# Mutating a minibinder against a blue copper domain protein

The target is the blue (type 1) copper domain-containing protein from Candidatus Manganitrophaceae bacterium.

Target sequence: MTYLEKRFKKPQMIIGLLACVAFSSCDLFPDPQSTKISIQPDSTYLEDAAFSPNPTIVHFGGTVVWKNNDKVIHSIVGDAKSGVCAFKSDEINQGRTYKKTFLKRTTCNYYCGVHGKTMRGKIIVR

Starting binder sequence: SERERIIREARRALREIRQIIREARRRARSEAERNILQEYREAYRELRRRFRRYRREGIGADELRRFYRSILRVARSLVRLFRKILSQ

All structures and mutation effects here come from computation, not from experiment.

## R to Y at position 27, L to Y at 72, V to L at 74, L to E at 86

Problem: How does the starting design respond to these mutations in helices 1 and 3?

Solution: They are predicted to impair binding and are dropped. Binder Y72 gains contact with target L17, V21 and C26, but L74 only grazes target F60 and L103, where valine sat snugly. The binder shifts, and its E16 loses a hydrogen bond to the target L17 backbone. These losses may outweigh the gains.

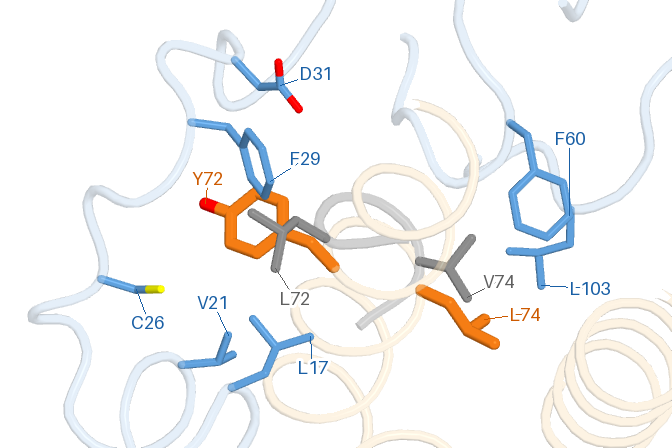
L to Y at position 72 and V to L at 74 near target F29 and F60, with old side chains gray, new ones orange and target residues blue. Each close-up shows one of several predicted models, with close polar atoms joined by dashes; the text counts only contacts that most of the models share.

## E to L at position 16, S to Y at 70, V to Y at 74, R to M at 83

Problem: Do more aromatic and nonpolar side chains suit helices 1 and 3?

Solution: This set is predicted to impair binding severely and is discarded. It replaces binder E16, which meets target G16 and L17, and V74, which meets target F60 and L103. The binder cannot be placed reliably, so the cause stays open.

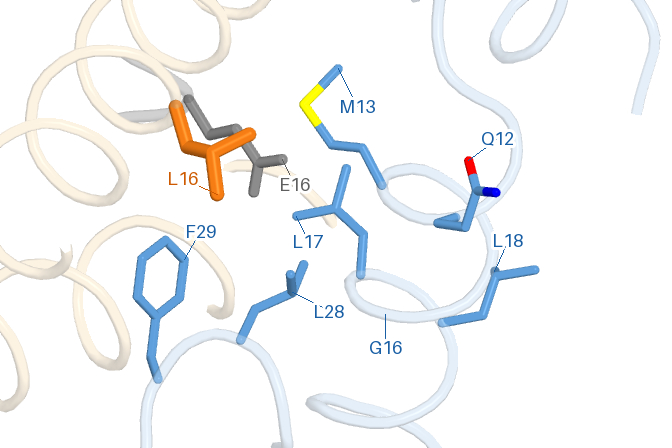
E to L at position 16, near target G16 and L17.

## A to L at position 43

Problem: What happens when this alanine in helix 2 grows larger?

Solution: Predicted binding is greatly impaired, so alanine stays. Its methyl group fits against target F60 and L103, while leucine yields no dependable model of the complex. Both are hydrophobic, which suggests that space is the limit.

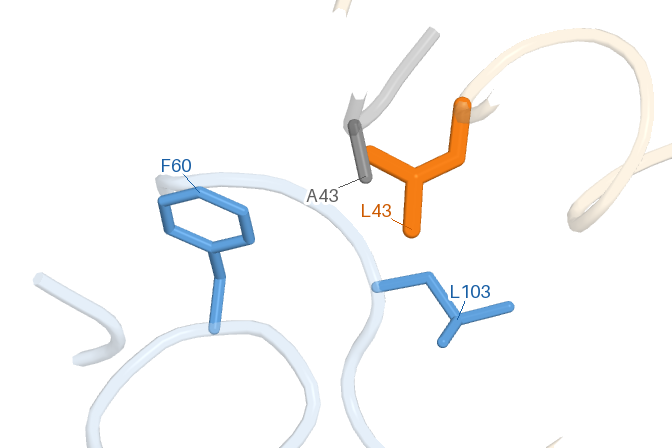
A to L at position 43, beside target F60 and L103.

## L to V at position 47, Y to R at 68, R to E at 76, S to K at 77

Problem: What comes of shortening a helix 2 side chain while rearranging charges along helix 3?

Solution: The combination is predicted to impair binding sharply and is set aside. In the working design, L47 touches target F60, Y68 touches target F29, and R76 pairs with target D27 and D31. Those aspartates might repel a glutamate, but the new arrangement is too uncertain to tell.

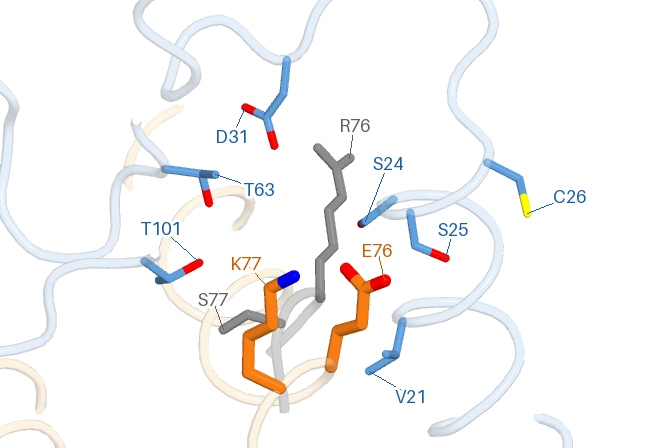
R to E at position 76 and S to K at 77, near target D31 and T101.

## R to L at position 76

Problem: How does leucine compare with arginine at this helix 3 site?

Solution: Predicted binding is about unchanged, and the working design keeps arginine. Leucine gives up target V21 and the salt bridges to D27 and D31, resting on target P32 as the binder shifts. The salt bridges therefore seem replaceable.

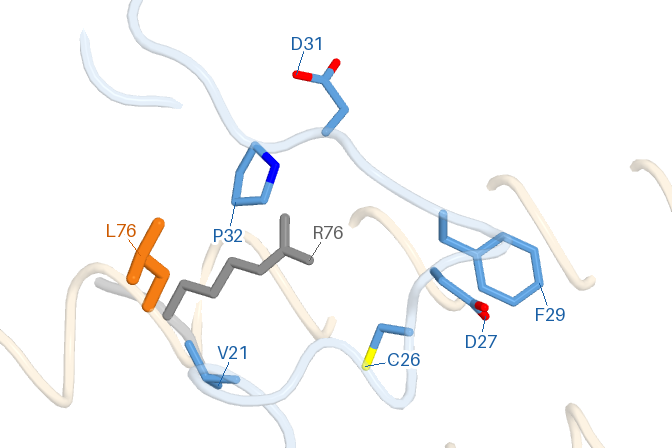
R to L at position 76, among target D27, D31 and P32.

## R to D at position 27, L to W at 47, A to M at 75, R to T at 80

Problem: Across the three helices, two arginines go and two nonpolar side chains grow. What follows?

Solution: A large impairment of binding is predicted, and nothing is kept. Binder L47 and A75 already lie against target F60 and L17 respectively, so extra bulk may crowd them. No trustworthy structure is available to check this.

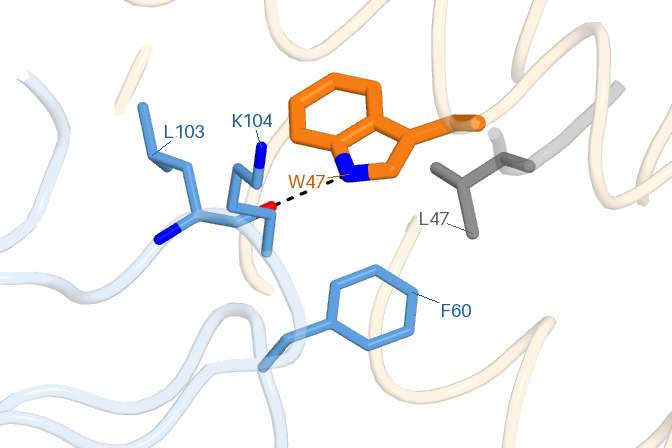
L to W at position 47, near target F60 and L103.

## R to L at position 27

Problem: Does removing this positive charge from helix 1 matter?

Solution: The mutation is predicted to leave binding much the same and is not adopted. Binder R27 sits near the like-charged target R7, whereas L27 contacts target Y3, which also gains hydrogen bonds from binder E23 and R26. These attractive contacts do not explain the lack of gain.

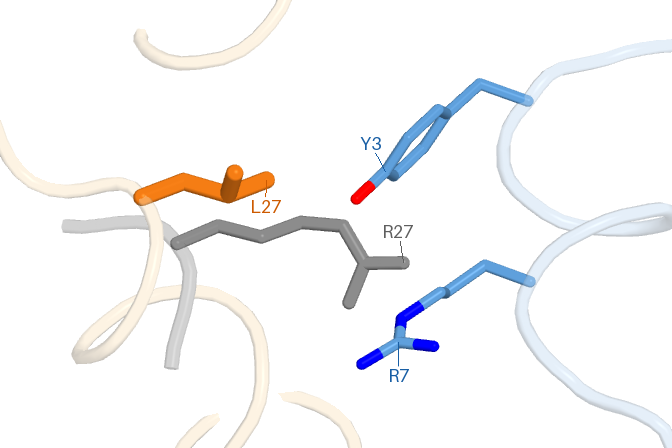
R to L at position 27, with target Y3 and R7.

## R to Y at position 76

Problem: What does an aromatic ring do in place of this helix 3 arginine?

Solution: Tyrosine is predicted to improve binding and enters the working design. It trades the salt bridges for contact with target F29, D31 and P32, plus a hydrogen bond to D31. Since leucine makes little difference here, a broad ring with a polar tip may be what suits this loop of mixed nonpolar and acidic residues. Binder R80 now also lies near the like-charged target K99.

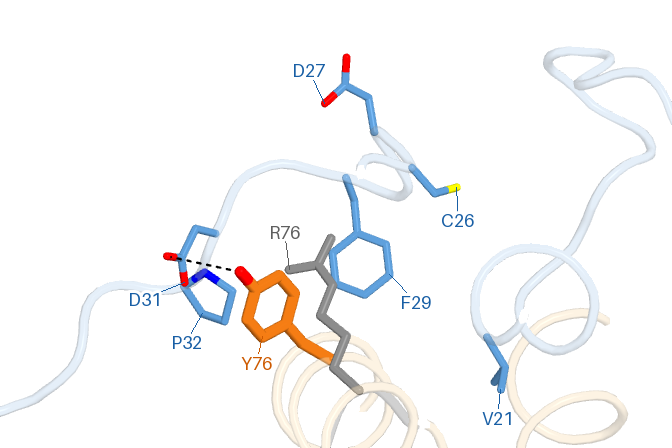
R to Y at position 76, among target F29, D31 and P32.

## L to N at position 47

Problem: With Y76 in place, how does a polar residue of similar size fare in helix 2?

Solution: It is predicted to impair binding greatly, so leucine remains. Both residues touch target F60, so the contacts alone do not explain the result. An amide is probably a poorer partner for the phenyl ring, and costly to withdraw from water.

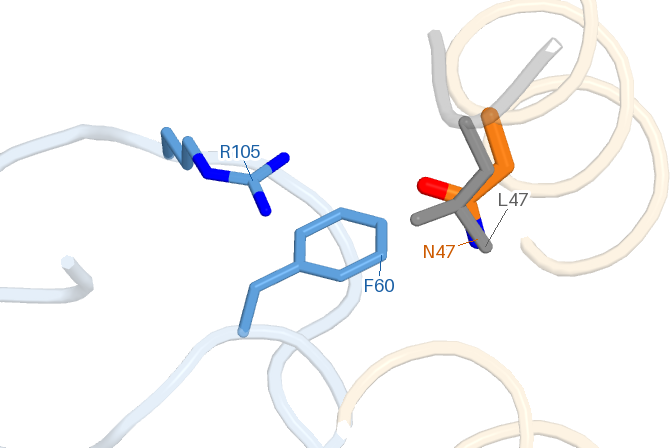
L to N at position 47, near target F60 and R105.

## I to R at position 17, R to H at 73, Y to L at 76, R to L at 83

Problem: Helix 1 gains an arginine while helix 3 loses two and a tyrosine. What is the effect?

Solution: Modelled binding is heavily impaired, and the working design stands. Its Y76 is replaced along with R73, which hydrogen bonds to the target backbone at F60, and R83, which does so at C20 and V21. Without a credible placement, no single mutation can be blamed.

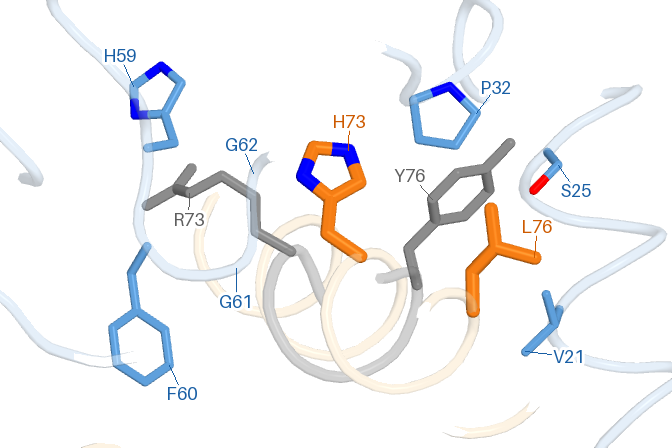
R to H at position 73 and Y to L at 76, near target P32, H59 and F60.

## E to D at position 16, I to W at 17, I to V at 20, V to W at 74

Problem: What if two helix 1 side chains shrink while helices 1 and 3 each gain a tryptophan?

Solution: These mutations are predicted to impair binding badly and are left out. The complex is uncertain, but shortening binder I20 may loosen its hold on target L17 and L18, and W74 may be too large beside target F60 and L103.

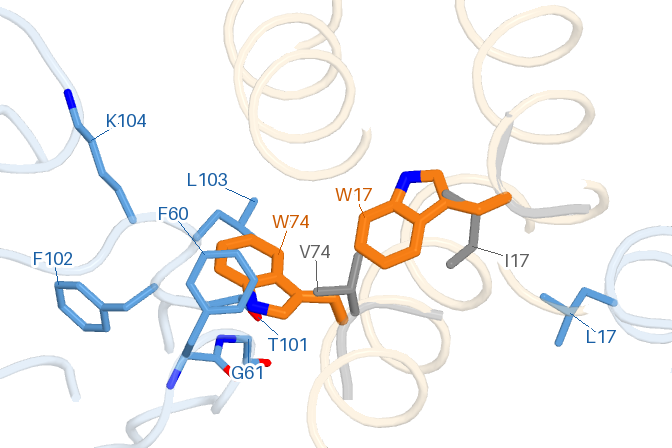
V to W at position 74 and I to W at 17, laid onto the working design's pose near target L17, F60 and L103.

## V to A at position 74, A to N at 75, V to R at 79, L to V at 86

Problem: How does a less hydrophobic helix 3 perform?

Solution: Binding is expected to be far weaker, so the design is abandoned. Binder V74 normally meets target F60 and L103, A75 meets target L17 and F29, and V79 meets target V21. Smaller or polar replacements plausibly match these greasy partners poorly, though no clear binding mode emerges.

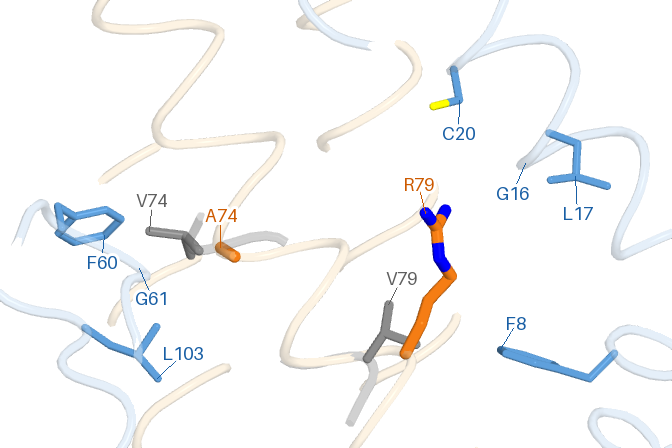
V to R at position 79 and V to A at 74, near target L17, F60 and L103.

## R to W at position 50, R to E at 80, R to Q at 83, L to A at 86

Problem: What results from replacing three arginines and a leucine in helices 2 and 3?

Solution: Together the mutations are predicted to improve binding, and all four join the working design. Binder E80 forms a salt bridge with target K99, where R80 brought a like charge. Replacing binder R50 removes a similar mismatch with target R105, although neither W50 nor A86 makes a lasting contact.

Binder Q83 loses arginine's hydrogen bonds to the target backbone, the binder shifts, and its A43 regains target F60. Better charge matching is a likely explanation, but no mutation is tested alone.

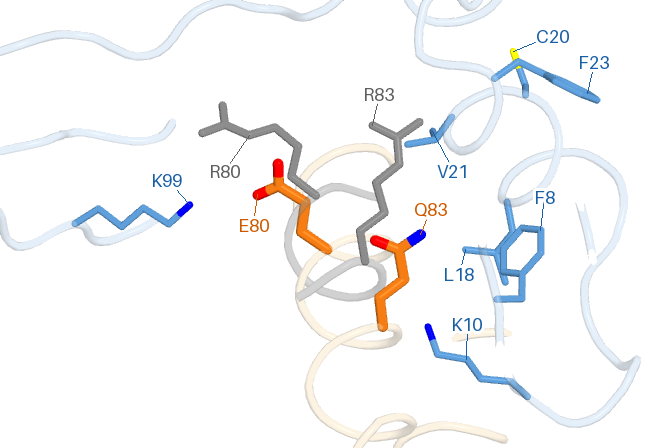
R to Q at position 83 and R to E at 80, near target F8, V21 and K99.

## Y to L at position 40

Problem: In the updated working design, can leucine stand in for this helix 2 tyrosine?

Solution: The swap is predicted to impair binding drastically, so tyrosine is retained. Binder Y40 leans on target L103, and with leucine the binder finds no convincing position. Hydrophobicity alone seems insufficient, and the ring's reach or shape may matter.

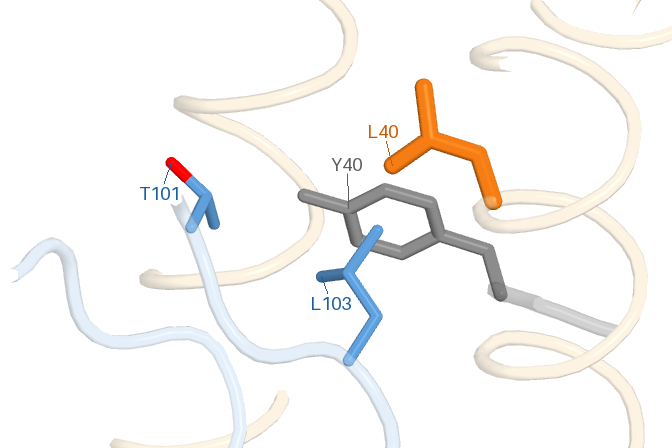
Y to L at position 40, near target T101 and L103.

## W to M at position 50, L to Y at 72, A to Y at 75, S to E at 77

Problem: How do two tyrosines and a glutamate in helix 3 fare alongside a methionine in helix 2?

Solution: They are predicted to impair binding severely, and none carries forward. The binder's small A75 and S77 sit against target L17 and T101 respectively, where larger residues may not fit. The model is too doubtful to confirm that.

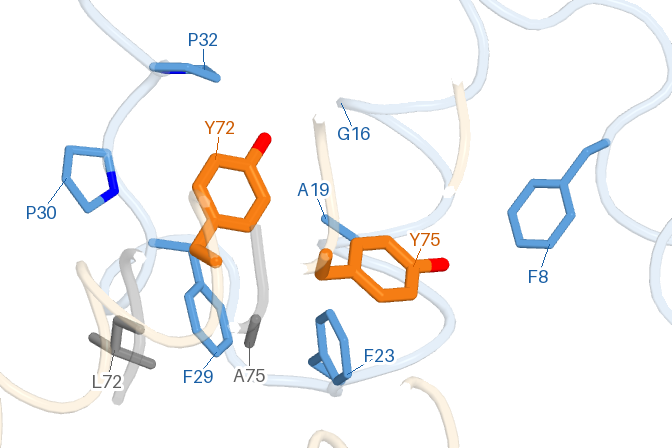
L to Y at position 72 and A to Y at 75, near target G16, F29 and P32.

## S to K at position 77

Problem: What does a single added lysine do in helix 3?

Solution: Predicted binding is strongly impaired, and serine stays. Lysine still touches target T101, but the binder shifts, losing the salt bridges from its E39 to target K100 and from its E80 to target K99. Binder R73 leaves target P32, and binder R53 nears target R105. A long, positive side chain probably suits this lysine-bearing strand poorly.

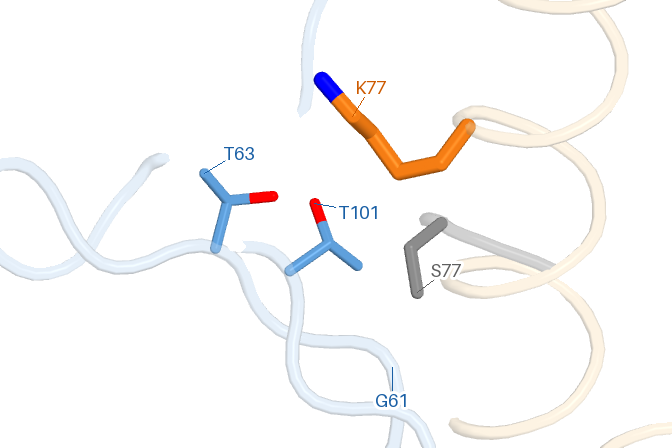
S to K at position 77, near target G61, T63 and T101.

## The final design and what the target wants

The best design combines R to Y at position 76 with R to W at 50, R to E at 80, R to Q at 83 and L to A at 86. It is predicted to bind far better than the starting design, and its interface is modelled with confidence.

Final binder sequence: SERERIIREARRALREIRQIIREARRRARSEAERNILQEYREAYRELRRWFRRYRREGIGADELRRFYRSILRVAYSLVELFQKIASQ

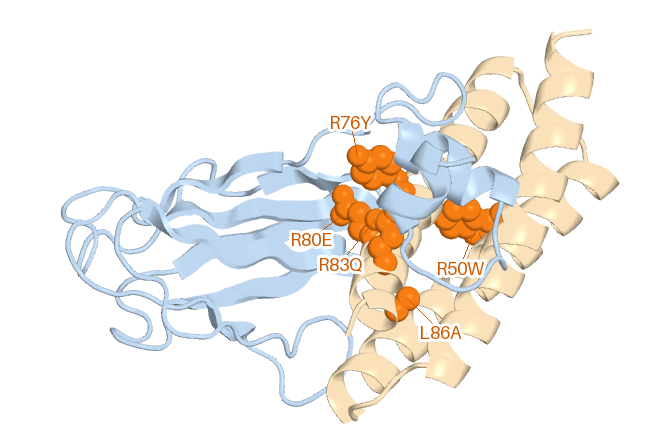
The final complex, with the target pale blue, the binder pale orange and side chains that differ from the start as orange spheres.

The predictions favor a close, largely nonpolar fit around target F60 and L103. Single mutations support an aromatic residue at binder position 40, a small one at 43 and a hydrophobic one at 47. Binder V74 and R73, with its hydrogen bond to the target F60 backbone, complete this patch, while binder I20, A75, V79 and F82 cover target I14 and L17. Evidence for these six is weaker, since none is mutated alone.

Around that core, the predictions favor tyrosine at binder position 76 beside target P32, a small serine at 77, and, judging from contacts, glutamates at 39 and 80 facing target K100 and K99. They disfavor extra bulk at 43, a polar amide at 47, loss of the ring at 40 and added positive charge near the target's lysines.